# Reshaping a minibinder against an ASCH domain

The target was an ASCH domain-containing protein from Halobacteria, possibly one domain of a longer chain. Its binding site spanned helices, strands and loops, mixing many acidic side chains with hydrophobic patches.

Target sequence: MTPSVDEFWSAFLDGVPDESAPDGYDNVFSFGDSPELADELGALVVAGEKTATAEARWTFEAEGERAPAPGDYSVVLDGSGDPLCVVETVEVRVVPFDEVDEAFARDEGEGYESVEEWREDHWQYFSRTLSAHDRSPTERMPVVCERFRVVYDGH

Starting minibinder, 68 residues: MFRSSIFPQFVYRVLKAKDREEMEEIMEEMLEQYERNYARVKGRISPEEIEEMFRKYIDKVDEERKRQ

Here is the predicted structure of the unmutated complex.
Amino acid sequence: MTPSVDEFWSAFLDGVPDESAPDGYDNVFSFGDSPELADELGALVVAGEKTATAEARWTFEAEGERAPAPGDYSVVLDGSGDPLCVVETVEVRVVPFDEVDEAFARDEGEGYESVEEWREDHWQYFSRTLSAHDRSPTERMPVVCERFRVVYDGH
Amino acid sequence: MFRSSIFPQFVYRVLKAKDREEMEEIMEEMLEQYERNYARVKGRISPEEIEEMFRKYIDKVDEERKRQ
């Protein structure tokens, strides 16, 4: 049986001292824009390979969601919509797309050999996701660059 | 790639839907998942708001297909 998000969160809390327990999760999300990407990128997160993620600030605005902040807890979903892990946000920077640097691209853990490769892939990604909101990527668009750590992986 | 709410995976399913009826079914699945998994997210937009946003997207896709 696959646990609900709330059951998964409760299982995480069972291993946390009461005085250290967060009040609740701040977000629920999956990575990418398809079930296949959510499974692939989620596996990289659980494996410790992916420790950073990027999203257009315009997407948060268009979807009525607040941007992440350090200390946020999120339940990450796999491609089936089932809980995969809990992550804690440790750093957030908002930078223009063309100023995302190589260190961040490396921390994304998706196998980029250069920041230019990261930019090509993310331009295509943002083209897909922003189109739902009648926008297109630009070199100066604000990108929310988040670093995080896995705090629970279901074991 | 990042913590978009529920939208991206369902948006791409709408683009692949064969007709309006399937788009409506996808929206119903999205709303069910939103209630199940996102009900207790701090500060989330209401189910009514996310339904309205998604319906506008479905209308856009449906209209574009009818004009082709």

All structures and effects on binding described here were computed, not measured in a laboratory. Each trial mutated the running best and was compared with it.

## The first helix and the N-terminal segment

In trial 1, the predicted change in binding for P8G was an increase. Pro8, in the binder's first helix, had rested against target Asp33, whereas glycine only grazed target Asp33 and Glu63. The contacts did not explain the gain, though removing proline may have eased the backbone. P8G was carried forward.

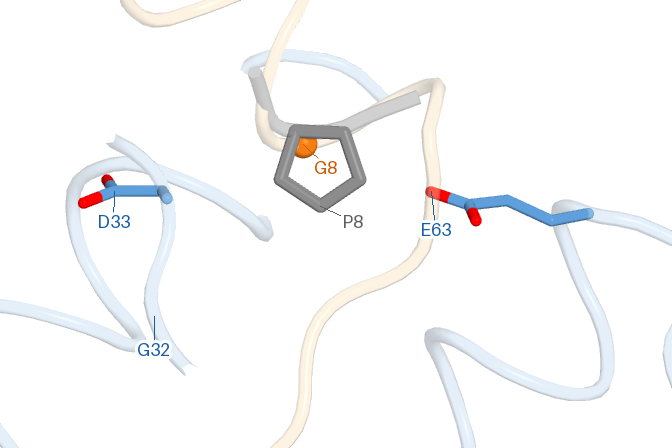
P8G beside target Gly32, Asp33 and Glu63, with the old side chain gray, the new one orange and target residues blue. Each close-up shows one of several predicted models, with close polar atoms joined by dashes; the text counts only contacts that most of the models share.

The R3M/N37F/K60N variant of trial 2 was predicted to engage the target far less strongly than the running best, and could not be placed reliably. Binder Arg3 and Lys60 had formed salt bridges with target Glu146 and Asp134, while binder Asn37 had hydrogen-bonded to the target's Gly81 backbone. Losing any of these could have mattered.

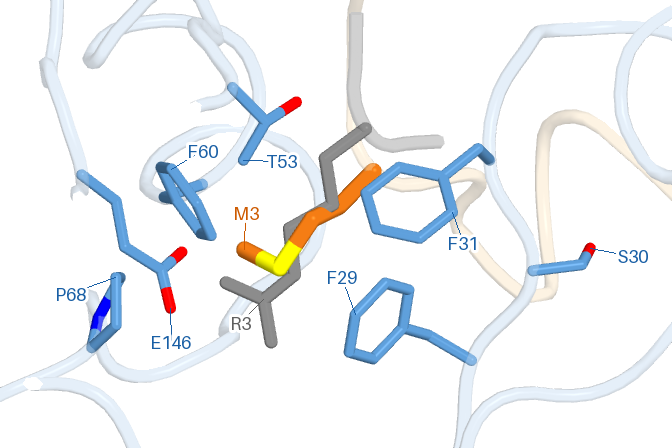
R3M near target Phe29, Phe60 and Glu146.

Introducing R3N/V11M in trial 3 brought a large decline in predicted binding, again without a dependable pose. Binder Val11 had only brushed target Ala132, so the likelier cause was losing Arg3, whose long, charged side chain also lay against target Phe29 and Phe60.

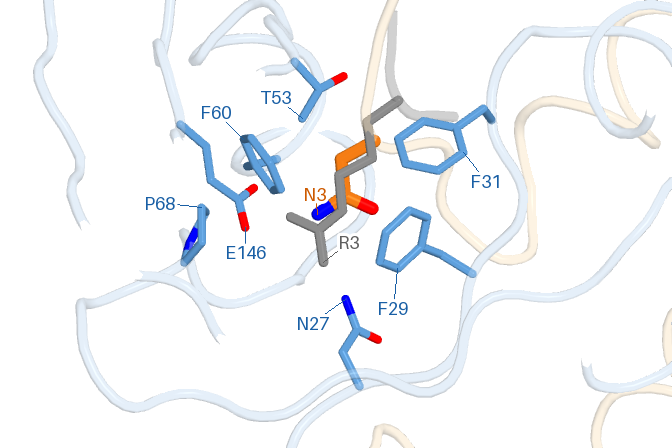
R3N near target Phe29, Phe60 and Glu146.

## The connecting loop and the N-terminal tip

For Q33K/R44K, trial 4, the computed effect on binding was a decrease. Binder position 33 stayed marginal. In the loop connecting the second and third helices, Lys44 kept arginine's links to target Asn27 and Glu65 but lost the hydrogen bond to the target's Val28 backbone. Charge alone may not have replaced arginine's branched hydrogen-bonding group.

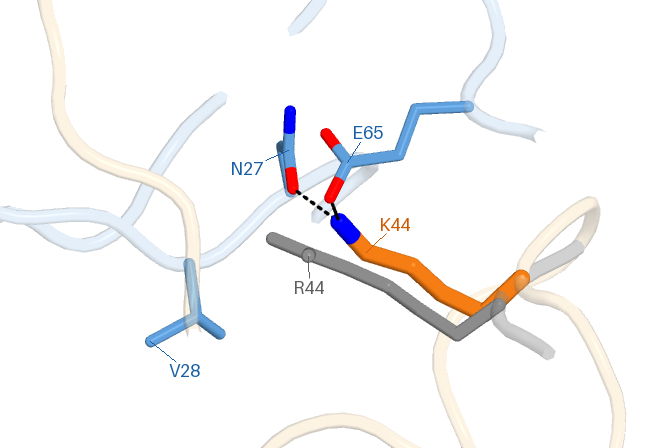
R44K with target Asn27, Val28 and Glu65.

In trial 5, the M1Y variant was modelled as binding about as strongly as the running best. The ring at the binder's tip added contacts with target Leu37, Glu110 and Tyr125, while the backbone's bond to target Lys50 disappeared. Extra contact brought no clear benefit, and methionine stayed.

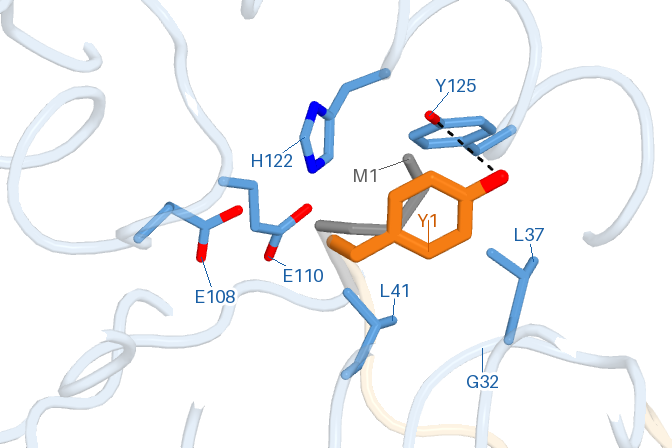
M1Y among target Leu37, Leu41, Glu110 and Tyr125.

Introducing F2N in trial 6 gave no real shift in predicted binding, and it was not kept. Binder Phe2 had nestled against target Gly32, Asp33, His122 and Tyr125. Asparagine touched target Glu55 and Tyr125 and preserved the backbone pairing with Gly32, which perhaps sufficed.

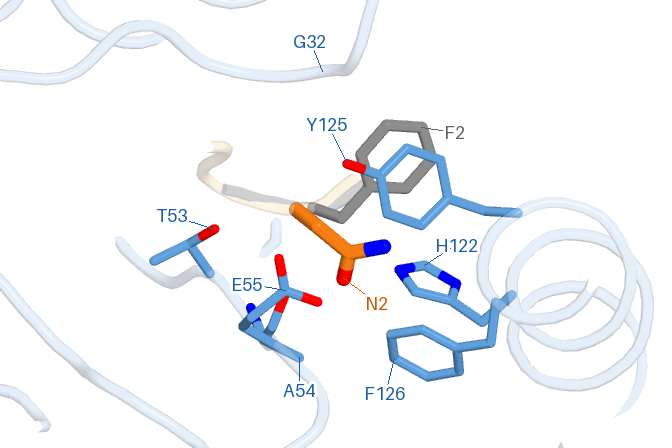
F2N near target Gly32, Glu55 and Tyr125.

## The helices and their flanking loops

The predicted result of Y12S/Y38F/K60H, trial 7, was weaker binding. Binder Ser12 hydrogen-bonded to target Asp33 but gave up tyrosine's reach to Ser34 and Pro35. Binder Phe38 no longer met target Leu77, and binder His60 lost the links to target Ser131 and Asp134. Each helix lost something, so no single cause emerged.

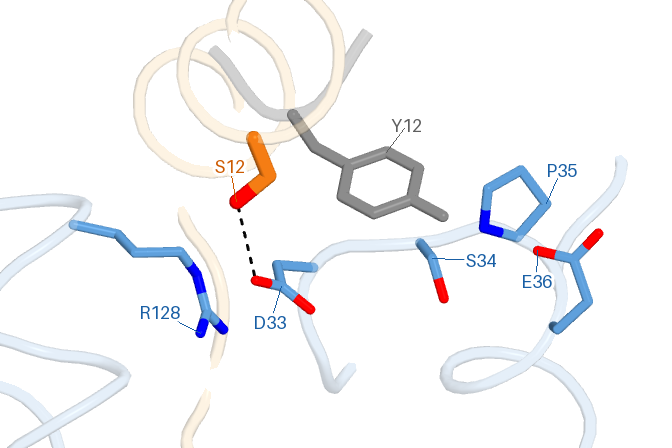
Y12S beside target Asp33, Ser34 and Pro35.

The Q9D/R44L/K60Q variant of trial 8 was expected to engage the target far less strongly, and its placement was uncertain. Binder Gln9 had hydrogen-bonded to target Ser30, and binder Arg44 and Lys60 had made salt bridges. Adding negative charge while removing positive charge probably suited this acidic surface poorly.

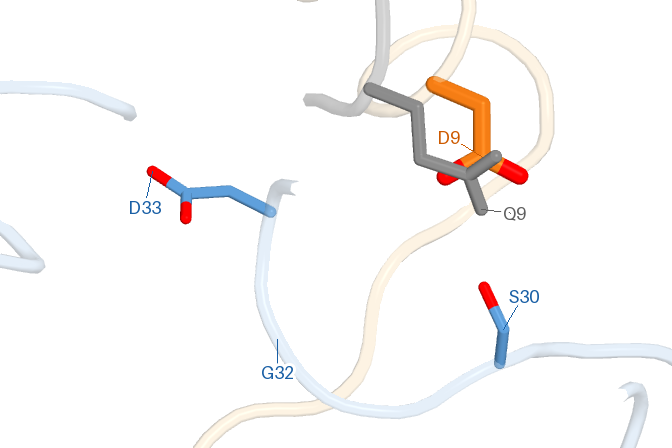
Q9D near target Ser30, Gly32 and Asp33.

Introducing L15I/Q33I/R44F in trial 9 produced a steep decline in computed binding. Both new isoleucines merely skimmed the target. Binder Phe44 leaned on target Glu65 without arginine's salt bridge or hydrogen bonds, making it the likeliest, though unproven, cause.

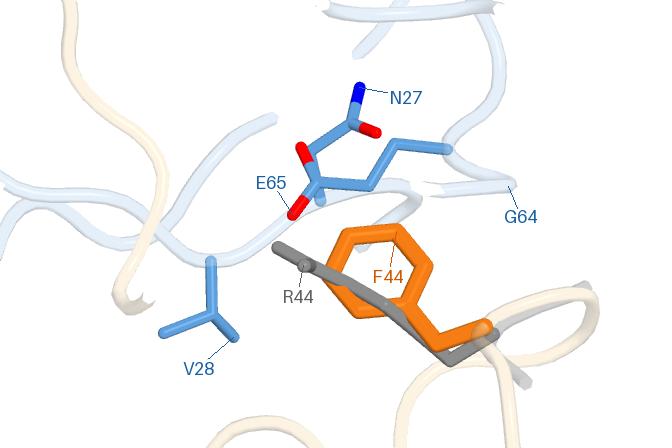
R44F with target Asn27, Val28 and Glu65.

For I45V, trial 10, the predicted change in binding was negligible. Either side chain in this binder loop touched target Gly64, suggesting that isoleucine's extra carbon contributed little. The running best stood.

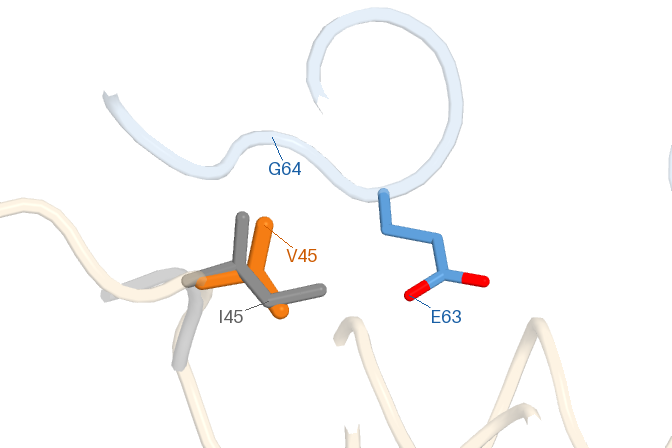
I45V beside target Glu63 and Gly64.

The R40Q variant of trial 11 was predicted to hold the target about as strongly as the running best, and was not adopted. This loop position exchanged a salt bridge with target Asp6 for packing against Asp6 and Tyr25. Apparently not every salt bridge was essential.

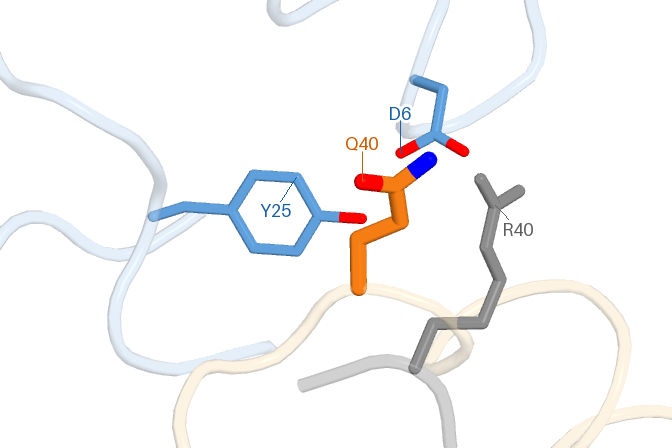
R40Q with target Asp6 and Tyr25.

Introducing M1H/Y12T/L15A in trial 12 left modelled binding about level and the running best unchanged. Binder His1 retained the backbone bonds and added hydrogen bonds to target Glu110, Tyr112 and Asp121. Binder Thr12 scarcely reached target Asp33, and position 15 made no lasting contact either way. Gains and losses may have cancelled.

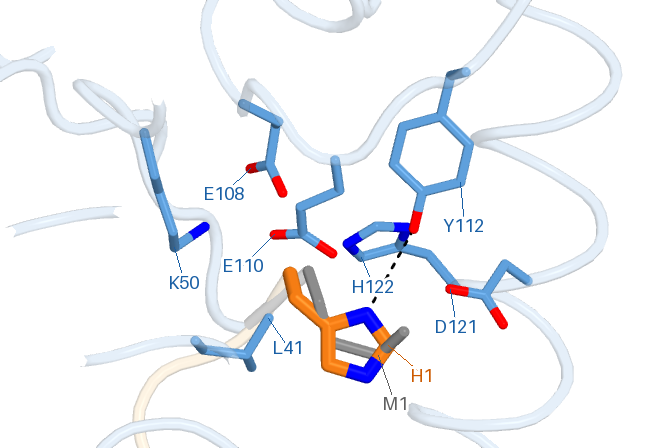
M1H among target Glu110, Tyr112 and Asp121.

The computed effect of K60Y, trial 13, was a decrease in binding. Lysine had tied the binder's third helix to target Asp134 and the Ser131 backbone, whereas tyrosine found no stable partner. This lone mutation suggested that losing Lys60 had also hurt the earlier combinations.

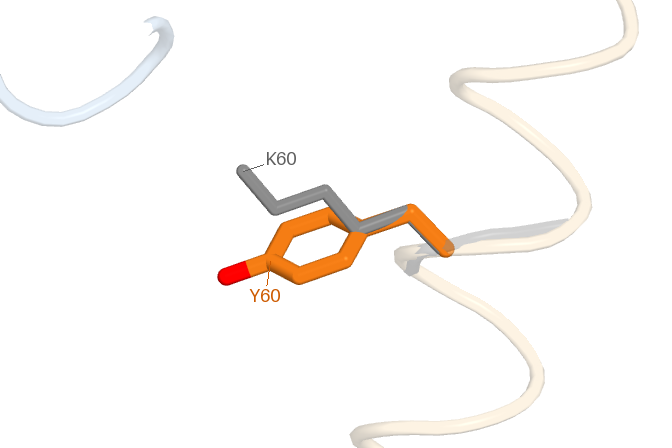
K60Y, with the old binder laid onto the new pose and no target residue near enough to draw.

## The N-terminal segment and the wider interface

In trial 14, the S4H/F7R/R44T variant was predicted to bind far less strongly, with no trustworthy pose to inspect. Binder Ser4 had sat against target Gly32, and binder Phe7 against target Glu63, Ala132 and His133. Crowding at position 4, lost aromatic packing and the removal of Arg44 were all plausible causes.

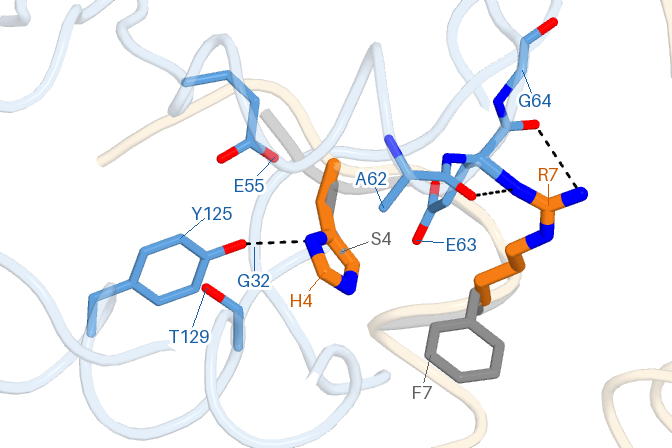
S4H and F7R near target Gly32, Glu63 and Tyr125.

Introducing S4I/S5T/V11L in trial 15 brought a decline in predicted binding. Each larger residue gained contact: Ile4 with target Asp33 and Tyr125, Thr5 with target Glu65, and Leu11 with target Thr129. However, serine's hydrogen bond to target Gly32 vanished, and binder Tyr12 left target Asp33 and Ser34. The added bulk may have unseated the first helix.

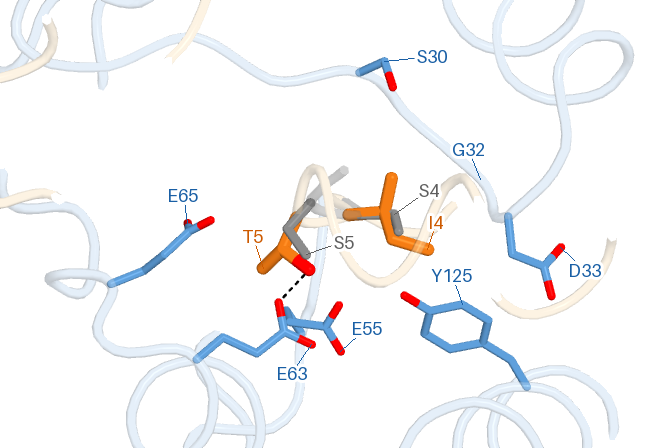
S4I and S5T near target Gly32, Asp33, Glu63 and Glu65.

For S4A/G43N, trial 16, the predicted change in binding was a large increase. Binder Ala4 also gave up the bond to target Gly32, but kept its backbone pairing with Ser30 and settled against Asp33. Binder Gly43 had grazed target Gly64, and asparagine made no persistent contact, although neighbouring Lys42 gained a salt bridge with target Asp23. A snug alanine, a shifted loop or both may have helped. Both mutations were carried forward.

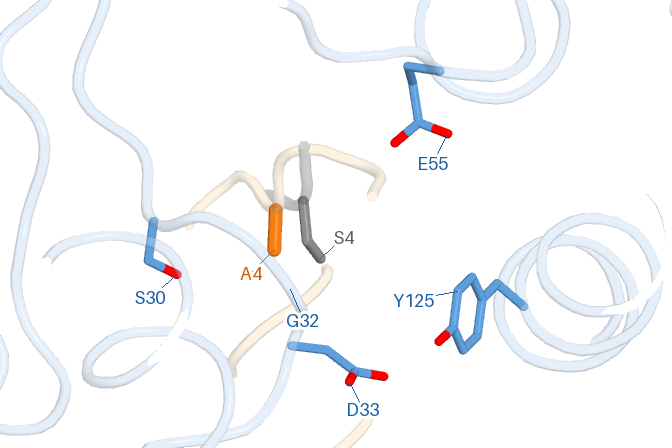
S4A beside target Ser30, Gly32 and Asp33.

The S5H variant of trial 17 was modelled as engaging the target far less strongly than the new running best. Histidine lay against target Phe29 and Glu65 but lost serine's hydrogen bond to Glu63. Binder Met1 and Ala4 also shed contacts, suggesting that the ring disturbed the whole segment.

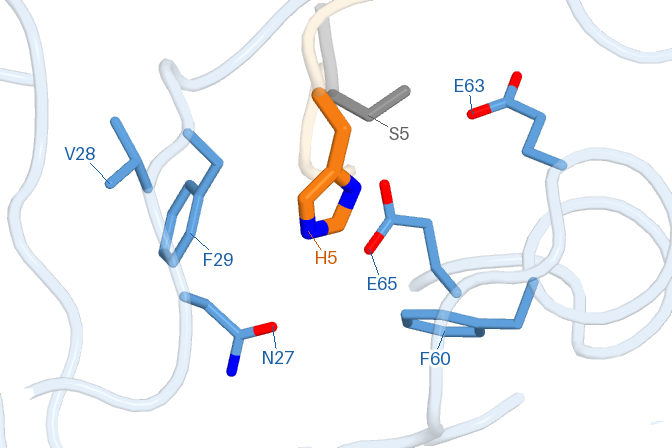
S5H near target Phe29, Glu63 and Glu65.

Introducing M1G/F2Y/V41A in trial 18 improved predicted binding, and all three were kept. Binder Gly1 lost methionine's packing but retained its backbone bonds and added another to target Ala54. Binder Tyr2 reached target Leu37 and hydrogen-bonded to Asp121, perhaps using room that methionine had vacated. Binder Ala41 touched target Tyr25 and Asn27, as valine had. Their separate contributions remained unresolved.

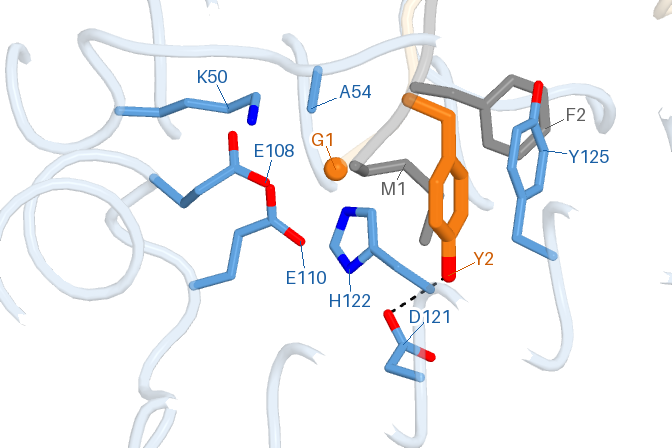
F2Y and M1G among target Ala54, Asp121, His122 and Tyr125.

The computed effect of R3D/V11I/R40L, trial 19, was a large decrease in binding. Binder Asp3 lost arginine's salt bridges to target Glu65 and Glu146 and put a negative charge near the latter, probably the main penalty. Binder Ile11 still met target Ala132, while binder Leu40 lost the bridge to target Asp6, which had earlier seemed dispensable.

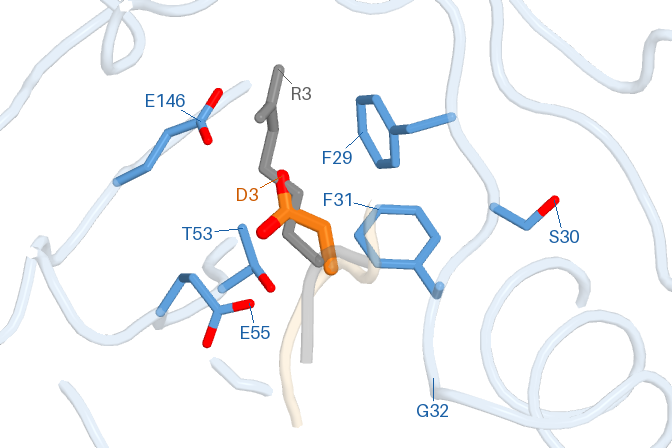
R3D near target Phe29, Thr53 and Glu146.

## The whole interface

The best design came from trial 18 and carried M1G/F2Y/S4A/P8G/V41A/G43N. It was predicted to bind far better than the start, with a confidently modelled interface.

Final sequence: GYRASIFGQFVYRVLKAKDREEMEEIMEEMLEQYERNYARAKNRISPEEIEEMFRKYIDKVDEERKRQ

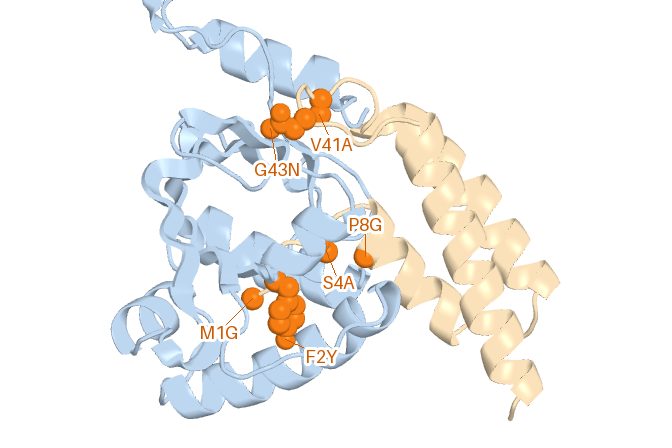
The final complex, with the target pale blue, the binder pale orange and side chains that differ from the start as orange spheres.

The predictions favored a binder whose N-terminal backbone hydrogen-bonded to the target, including its Ser30, Gly32, Thr53 and Ala54. Binder positions 1 and 2 tolerated varied side chains, with glycine and tyrosine in the best combination. Positions 3 to 5 looked stricter: arginine facing target Glu146, a small residue at 4, and serine bonding to target Glu63.

Further along the binder, the predictions favored glycine over proline at 8 and lysine at 60, opposite target Asp134. Aromatic residues at binder positions 7, 12 and 38 supplied packing, while Lys42 and Asn43 held the target loop around Asp26 in the final model. Every variant replacing binder Arg44 fared worse, although it was never mutated alone and was not among the final contacts. Above all, the predictions argued against adding bulk at positions 4 and 5, removing the positive charges at 3 and 60, and pointing new acidic side chains at this acidic site.